Designing a nanobody against a Lentisphaera sigma-24 protein

Our target is a sigma-24 (FecI-like) protein from Lentisphaera, or possibly one domain of it: MSQENHDDILRQAFSYRQILVSYAYTLSCDWNFAQDAFQETLIALHHKVDDLDLETLLPWMKRVVRNKTVDIIRKQSRQTKVQEKMAELIDSNFDGQSHSQTKLEVQAQHKALYSCMQNLRDDARQLILAFYQDRKSCVDLAQELSRSENALRLLLSRTRQTLRICIKNKLEVKS

Our starting nanobody is: DVQLVESGGGLVQPGGSLRLSCAASESSLLFWDMAWYRQGPGEQRELVAVISYRGSTKYADSVKGRFTISRDNAKNMVYLLMSNLRPEDTAVYYCNRYRFGPWGQGTQVTVSS

Structure prediction before any mutation:
């Protein structure tokens, strides 16, 4: 094993940054998620470098960055599913609830989400629902809506941040 | 993904009425703008009515005054009440989130003597 071989592989892996981050961005619609997925791929490479050569590196990195991107999306989707369940509980018949303290916390979360969603523009609201509730990718959304992928990605990023801040603020205020 | 099921179509005489229903399973419609569309024989699918998540409505000129779109968020349902039906209203009717797909099978409305 030589340090020169590891350095060559690591140097080549960094040269693929733009391709791999762009690939992850088409899946996630978020530059931060895409860059996180690439960083996780580099960490995985550190443990795999002895098993790779320059011919097998890019195919391996493509597979890993896709898997890391899917994992990041699923973690975000699980949080969105919890919020979806909170919205479903508000949408459904209240009579089915029996647990007072857990019920109070869930009600506060649903009220915060509901209030914050009402303040969004129509396009932002429907886009966030399509992405998290319906699990549509940015590529699918851009084609379906006949809109620029860059515009959609920017709108999603801004909308995510707006909702996160709004919900956090409402949950910190006792009601 | 989201499955929207249209129902309530059928055969009706001119001047008659029908109420179409749109049900969603596994997904809340609460914050969605919802719409009804129709596609006649050999025609492109056209927008019929829109209802915003707050309840405001918009209609195609061809159906204004005859059709009423409504929603019941508690039941997760959207409706289209069609009155004073004409042969030109014969079509397959589809429900969806406004400007989103994909499309279900729809429900057939046939207006004839």
């Amino acid at each position: 094993m030589s340090q020169e071989n590891h350095d060559d592989i690591l140097r080549q892996a960094f040269s693929y940054r733009q391709i791999l981050v762009s690939y992850a961005y088409t899946l996630s619609c978020d530059w931060n998620f895409a860059q996180d997925a690439f960083q996780e791929t580099l960490i995985a490479l550190h443990h795999k470098v002895d098993d790779l050569d320059l011919e097998t590196l890019l195919p391996w990195m493509k597979r890993v960055v896709r898997n890391k991107t899917v994992d990041i999306i699923r973690k975000q989707s699980r949080q969105t599913k919890v919020q979806e369940k909170m919205a479903e509980l508000i949408d459904s018949n209240f009579d089915g609830q029996s647990h007072s303290q857990t019920k109070l916390e869930v009600q506060a979360q649903h009220k915060a989400l509901y209030s914050c969603m009402q303040n969004l523009r129509d396009d932002a609201r429907q886009l966030i629902l399509a992405f998290y509730q319906d699990r549509k990718s940015c590529v699918d959304l851009a084609q379906e809506l006949s809109r620029s992928e860059n515009a959609l990605r920017l709108l999603l990023s801004r909308t995510r941040q707006t909702l996160r801040i709004c919900i956090k603020n409402k949950l910190e205020v006792k009601s | 993904d989201v499955q929207l099921v249209e129902s309530g179509g059928g055969l009706v005489q001119p001047g008659g009425s029908l109420r179409l229903s749109c049900a969603a399973s596994e997904s809340s419609l609460l914050f969605w703008d919802m719409a009804w569309y129709r596609q006649g024989p050999g025609e492109q699918r056209e927008l019929v009515a829109v209802i915003s998540y707050r309840g405001s409505t918009k209609y195609a000129d061809s159906v204004k005054g005859r059709f009423t779109i409504s929603r019941d968020n508690a039941k997760n349902m959207v409706y289209l009440l069609m009155s004073n039906l004409r042969p030109e209203d014969t079509a397959v009717y589809y429900c969806n989130r406004y400007r989103f797909g994909p499309w279900g099978q729809g429900t057939q409305v046939t207006v004839s003597s």

Both chains are numbered sequentially, without antibody numbering conventions. The structures and binding changes we discuss are computed predictions, not experimental observations.

The site is mostly helical and runs from the target's Tyr114 to Leu145, with Lys136 in a loop. It mixes hydrophobic side chains with glutamines and charged groups. The binder's CDR1 lies along the stretch from Tyr114 to Gln133, CDR2 meets Gln118 and Arg125, and CDR3 reaches from Gln126 to Leu145. Each mutant is made from the best design so far and compared with it.

1. We begin in CDR1 with Asp33Pro, which is predicted to bind far worse. Asp33 forms a salt bridge with the target's Arg125 and a backbone hydrogen bond to Gln126, although it also sits near the like-charged Asp122. The mutant has no reliable pose. Proline offers no polar side chain or backbone NH, and probably distorts the loop too.

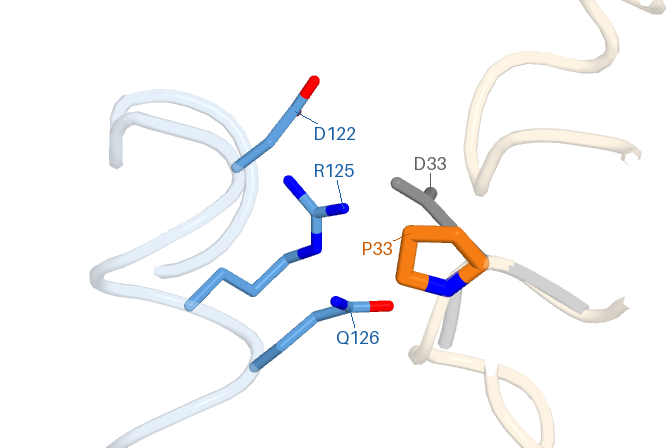
Asp33Pro is overlaid near Asp122, Arg125 and Gln126, with the old side chain gray, the new one orange and the target's residues blue. These views use one predicted model apiece and draw its polar contacts as dashes; the text goes by what most predictions agree on, which may be fewer bonds.

2. Ser27Gly in CDR1 comes with Arg97Tyr and Pro102Ile in CDR3, and predicted affinity falls sharply. Ser27 hydrogen-bonds to the target's Gln133, Arg97 pairs with Asp134, and Pro102 only grazes Lys136 and Glu144. Losing a hydroxyl and a positive charge could explain why no convincing complex emerges, but we cannot separate the three mutations.

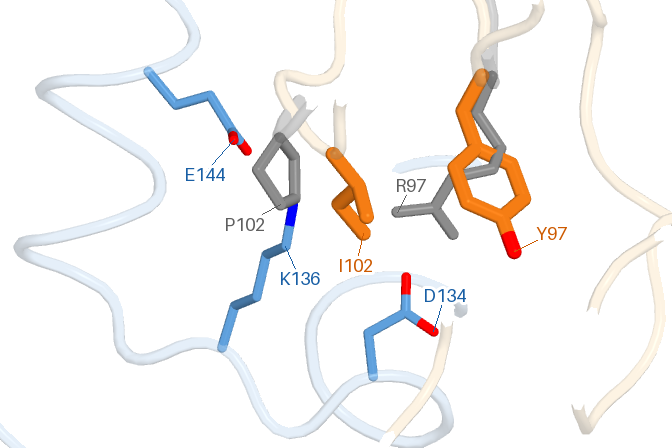
Pro102Ile and Arg97Tyr are overlaid beside the target's Asp134, Lys136 and Glu144.

3. With Arg97Lys in CDR3, the modelled interaction gets stronger. Lysine keeps the salt bridge to the target's Asp134, while the close approach to the positive Lys136 disappears. Elsewhere, the binder's Phe31 gains contact with Gln118, and Phe100 with Leu141. The likely benefit is the same attraction with less repulsion, and we carry Lys97 forward.

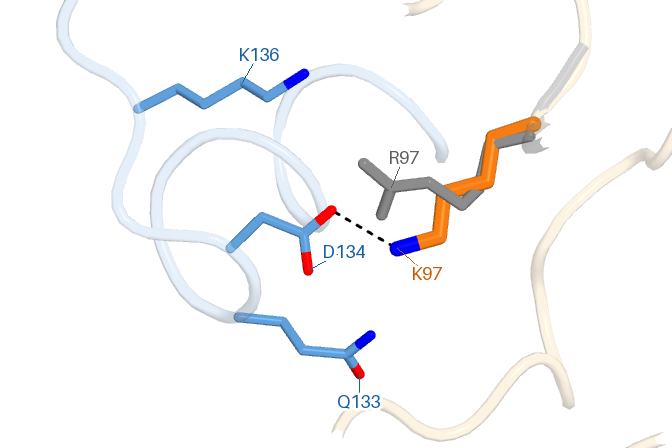
Arg97Lys is shown with the target's Gln133, Asp134 and Lys136.

4. Trp32Lys, in CDR1, makes predicted affinity fall steeply. The tryptophan rests against the target's Gln126, Leu129 and Ala130, a largely nonpolar patch that suits a broad ring. A slender, charged lysine presumably covers it poorly, and the mutant cannot be placed with confidence.

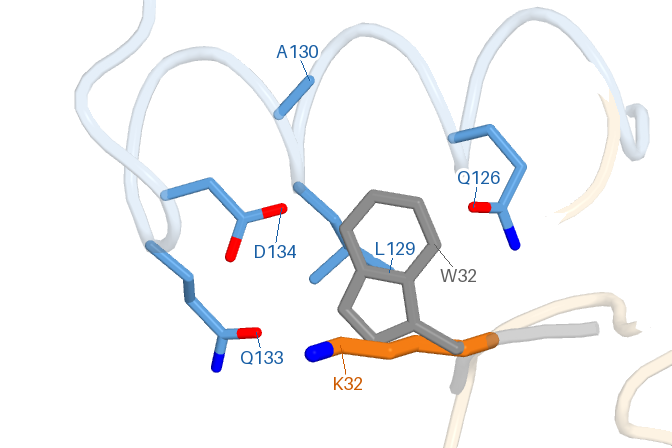
Trp32Lys is shown with target residues including Gln126, Leu129 and Ala130.

5. Ser27Thr, Ser28Asp and Trp32Val, all in CDR1, together are predicted to bind much worse. In the best design so far, Ser27 hydrogen-bonds to the target's Gln133 and Asp134, and Ser28 makes a backbone hydrogen bond to Gln133. The mutant's pose is uncertain. Valine may be too small to replace the tryptophan, and Asp28 may be repelled by Asp134, but neither is tested alone.

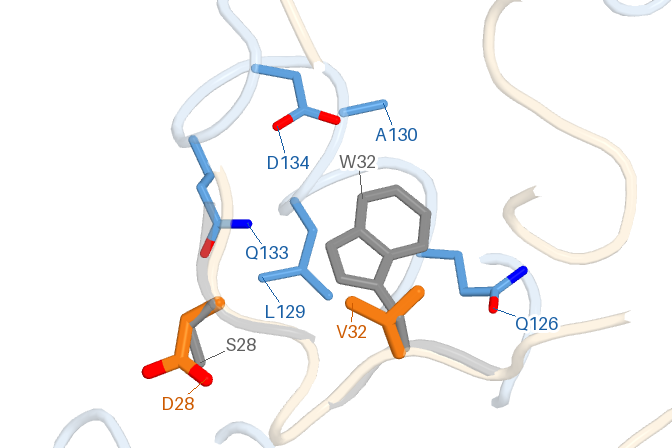
Trp32Val and Ser28Asp are overlaid near the target's Leu129, Ala130, Gln133 and Asp134.

6. In CDR2 we have Tyr53Thr, and the modelled interaction gets weaker. Tyrosine hydrogen-bonds to the backbone of the target's Gln118 and lies against Arg125. Threonine still hydrogen-bonds to Gln118 and touches both residues. Meanwhile, the binder's Phe31 picks up Leu129 and Phe100 loses Leu141. These contacts give no clear explanation, though a ring may cover the arginine better.

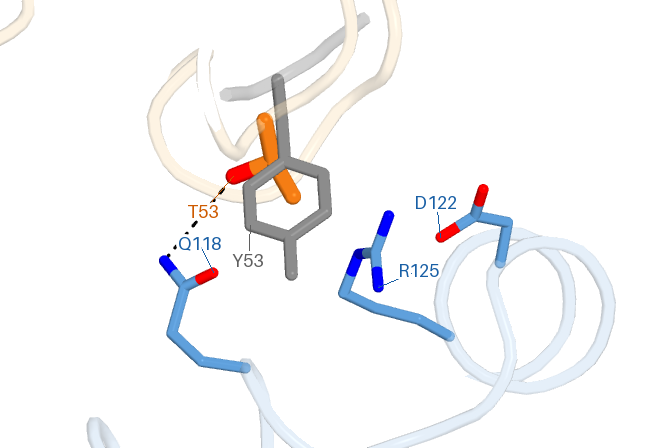
Tyr53Thr is shown with the target's Gln118, Asp122 and Arg125.

7. Asp33Arg reverses a charge in CDR1 and is predicted to bind far worse, with no dependable pose. We might expect arginine to welcome the target's Asp122. However, it replaces the salt-bridge partner of Arg125 with a bulky group of like charge, which probably outweighs any such attraction.

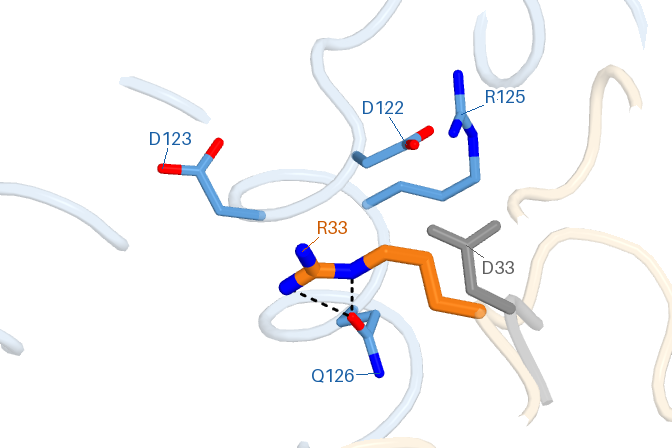
Asp33Arg is shown with the target's Asp122, Asp123, Arg125 and Gln126.

8. For Phe31Leu, in CDR1, predicted affinity rises. Phenylalanine touches the target's Tyr114, Met117, Gln118 and Arg125. Leucine keeps the hydrophobic contacts with Tyr114 and Met117, along with the backbone hydrogen bond to Arg125, and the binder's Tyr53 now settles against Gln118. Perhaps the smaller side chain lets its neighbors fit more comfortably. Leu31 joins Lys97 in the best design so far.

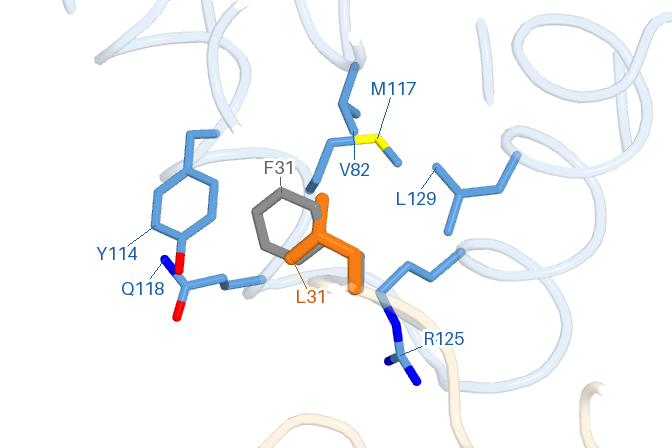
Phe31Leu is overlaid among target residues including Tyr114, Met117, Gln118 and Arg125.

9. Tyr98Glu, in CDR3, leaves the modelled interaction much weaker. Tyr98 makes a backbone hydrogen bond to the target's Gln126, whereas glutamate hardly reaches that residue. A backbone contact can still depend on its side chain, and the ring may be holding this loop in position.

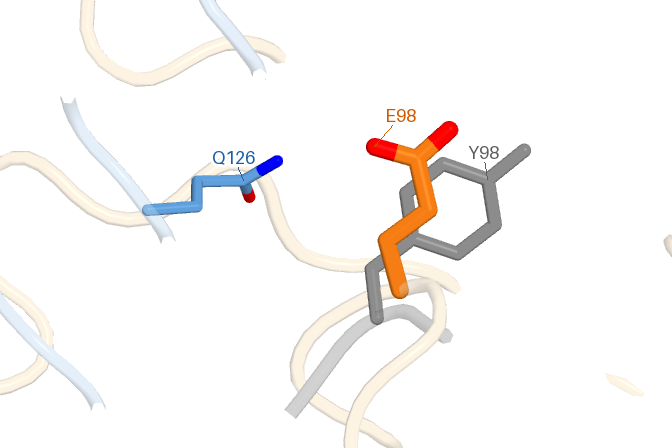
Tyr98Glu is shown with the target's Gln126.

10. Ser28Lys and Asp33Asn in CDR1, combined with Arg99Glu in CDR3, are predicted to bind better. Lys28 preserves the backbone hydrogen bond to the target's Gln133, and position 99 only brushes Leu145, before and after. Asn33 trades the salt bridge for hydrogen bonds to both Asp122 and Arg125, keeping its contacts with Gln126. A neutral amide can donate to the acid and accept from the base without repelling either. That is a plausible explanation, but this mutant cannot assign the credit. We keep all three mutations.

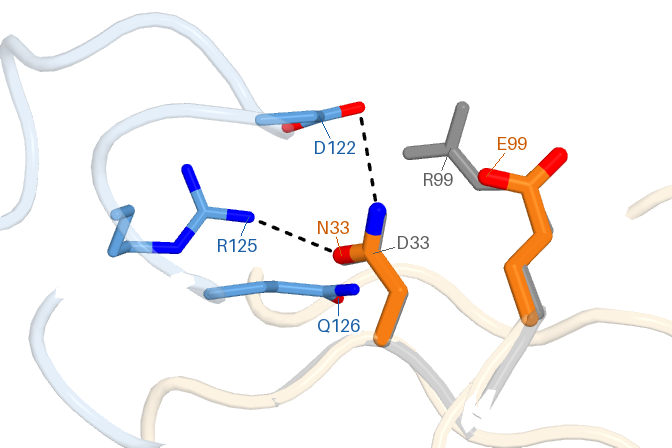
Asp33Asn and Arg99Glu are overlaid, with the target's Asp122, Arg125 and Gln126 drawn.

11. With Lys28Arg and Leu31Pro in CDR1, plus Tyr53Glu in CDR2, predicted affinity falls a long way. No trustworthy pose remains. Arginine could in principle keep the backbone bond to the target's Gln133. Proline, though, may disturb the loop's fit against Tyr114, Met117 and Arg125, and glutamate removes the ring that lies on Gln118 and Arg125. The individual costs are unknown.

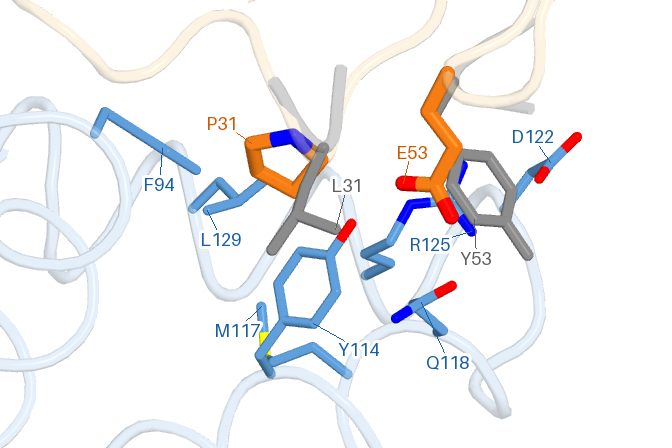
Leu31Pro and Tyr53Glu are overlaid near the target's Tyr114, Met117, Gln118 and Arg125.

12. Asn33Asp restores the original CDR1 residue, and the modelled interaction gets far weaker. The amide that links the target's Asp122 and Arg125 becomes a carboxylate, which probably repels Asp122 again, and the pose is now unreliable. So asparagine matters in this background. Earlier designs did accommodate aspartate, which suggests that its cost depends on the other mutations.

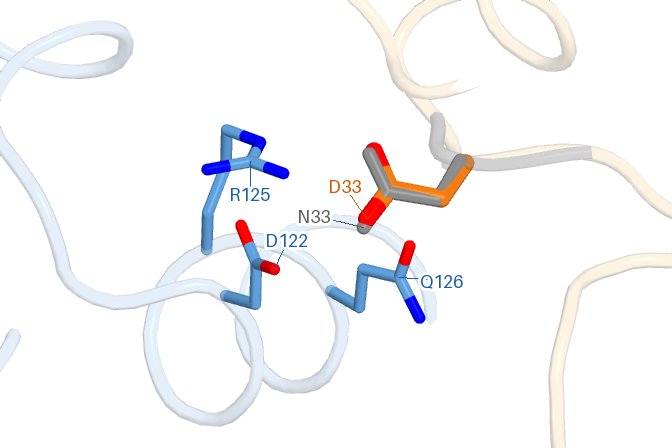
Asn33Asp is overlaid beside the target's Asp122, Arg125 and Gln126.

13. Leu30Ile, in CDR1, leaves predicted affinity about the same. Both side chains rest on the target's Tyr114, so this contact seems to accept either branching pattern. We stay with leucine.

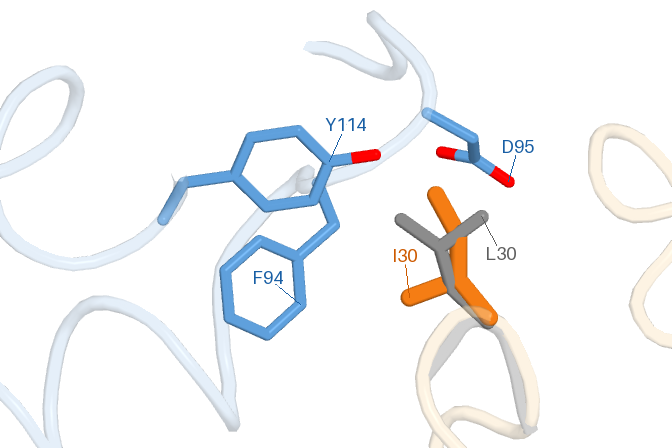
Leu30Ile is shown with the target's Phe94, Asp95 and Tyr114.

14. Ser27Asp and Leu30Ile in CDR1, together with Phe100Ser in CDR3, are predicted to bind much worse, and the binder finds no well-defined position. Ile30 alone made little difference, so suspicion falls on the other two. Asp27 puts a negative charge where serine hydrogen-bonds to the target's Gln133 and Asp134. Ser100 removes a ring that spans Gln126, Ala130, Leu141 and Leu145. Either could be responsible.

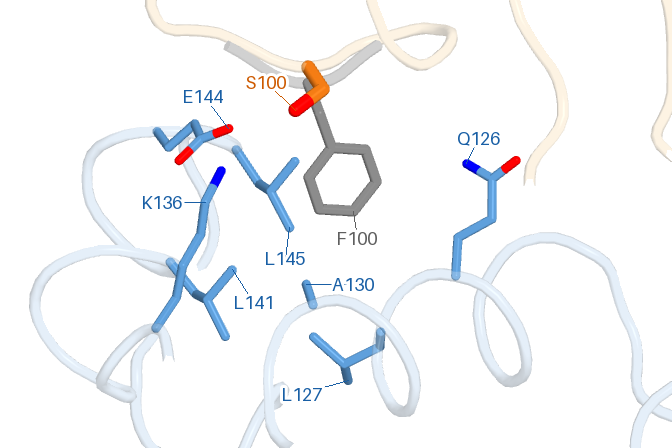
Phe100Ser is overlaid among target residues including Gln126, Ala130, Leu141 and Leu145.

15. Glu26Arg reverses a charge in CDR1, and the modelled interaction is essentially unchanged. Neither side chain makes a lasting contact with the target, which probably explains why charge matters so little here. Glu26 stays.

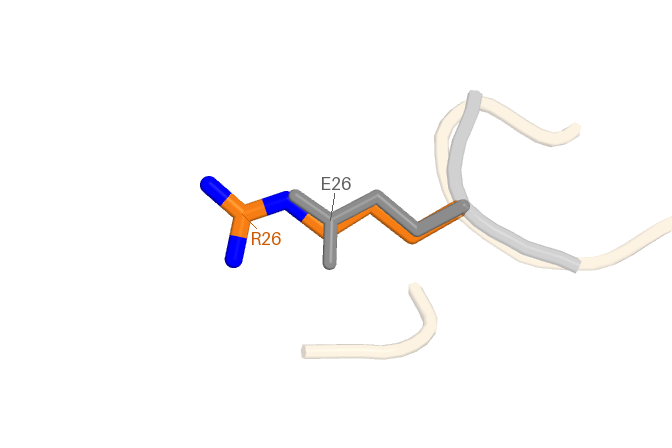
Glu26Arg is shown with no target residue close enough to be drawn.

16. With Phe100Ile, in CDR3, predicted affinity falls substantially. Isoleucine still touches the target's Gln126 and Leu145 but misses Ala130 and Leu141. The binder's Asn33 also stops packing against Gln126, although Leu31 gains Leu129. Being hydrophobic is apparently not enough here, and the patch seems to need the reach of the ring.

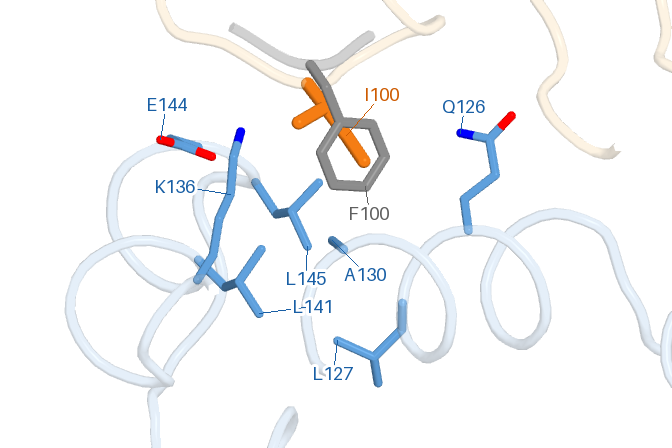
Phe100Ile is shown with target residues including Gln126, Ala130, Leu141 and Leu145.

The best design overall is mutant 10, which carries Ser28Lys, Phe31Leu, Asp33Asn, Arg97Lys and Arg99Glu. It is predicted to bind far better than the starting nanobody, and its interface is modelled with confidence.

Its sequence is: DVQLVESGGGLVQPGGSLRLSCAASESKLLLWNMAWYRQGPGEQRELVAVISYRGSTKYADSVKGRFTISRDNAKNMVYLLMSNLRPEDTAVYYCNKYEFGPWGQGTQVTVSS

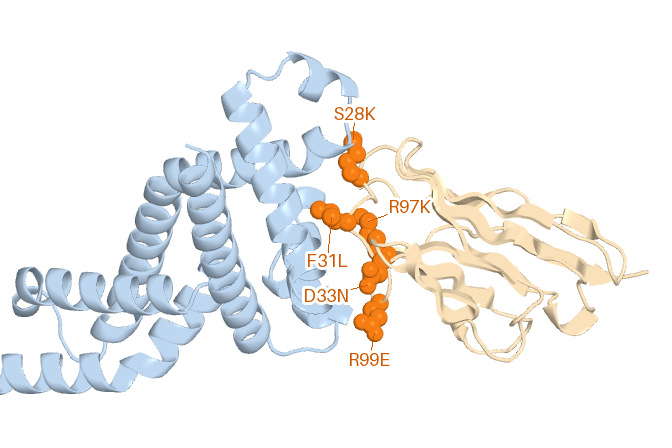
The whole final complex has the target in pale blue and the binder in pale orange, with side chains that differ from the start as orange spheres.

So what does this target want from a binder? For packing, the predictions favor broad rings: Trp32 over the target's Leu129 and Ala130, Phe100 reaching Ala130, Leu141 and Leu145, and Tyr53 against Gln118 and Arg125. They also favor keeping Tyr98, perhaps to support CDR3. Bigger is not always preferred, since leucine outperforms phenylalanine at position 31, against Tyr114 and Met117. Position 30 accepts leucine or isoleucine.

Among the polar contacts, the predictions favor neutral Asn33 between the target's Asp122 and Arg125, and Lys97, which pairs with Asp134 without crowding Lys136. Ser27 is worth keeping for its bonds to Gln133 and Asp134, although it is never changed alone. The separate contributions of Lys28 and Glu99 remain unknown.

The predictions argue against proline or a charged residue at position 33, against replacing the rings at 32, 53, 98 and 100 with smaller or charged side chains, and against changing a charge without considering its neighbors on the target.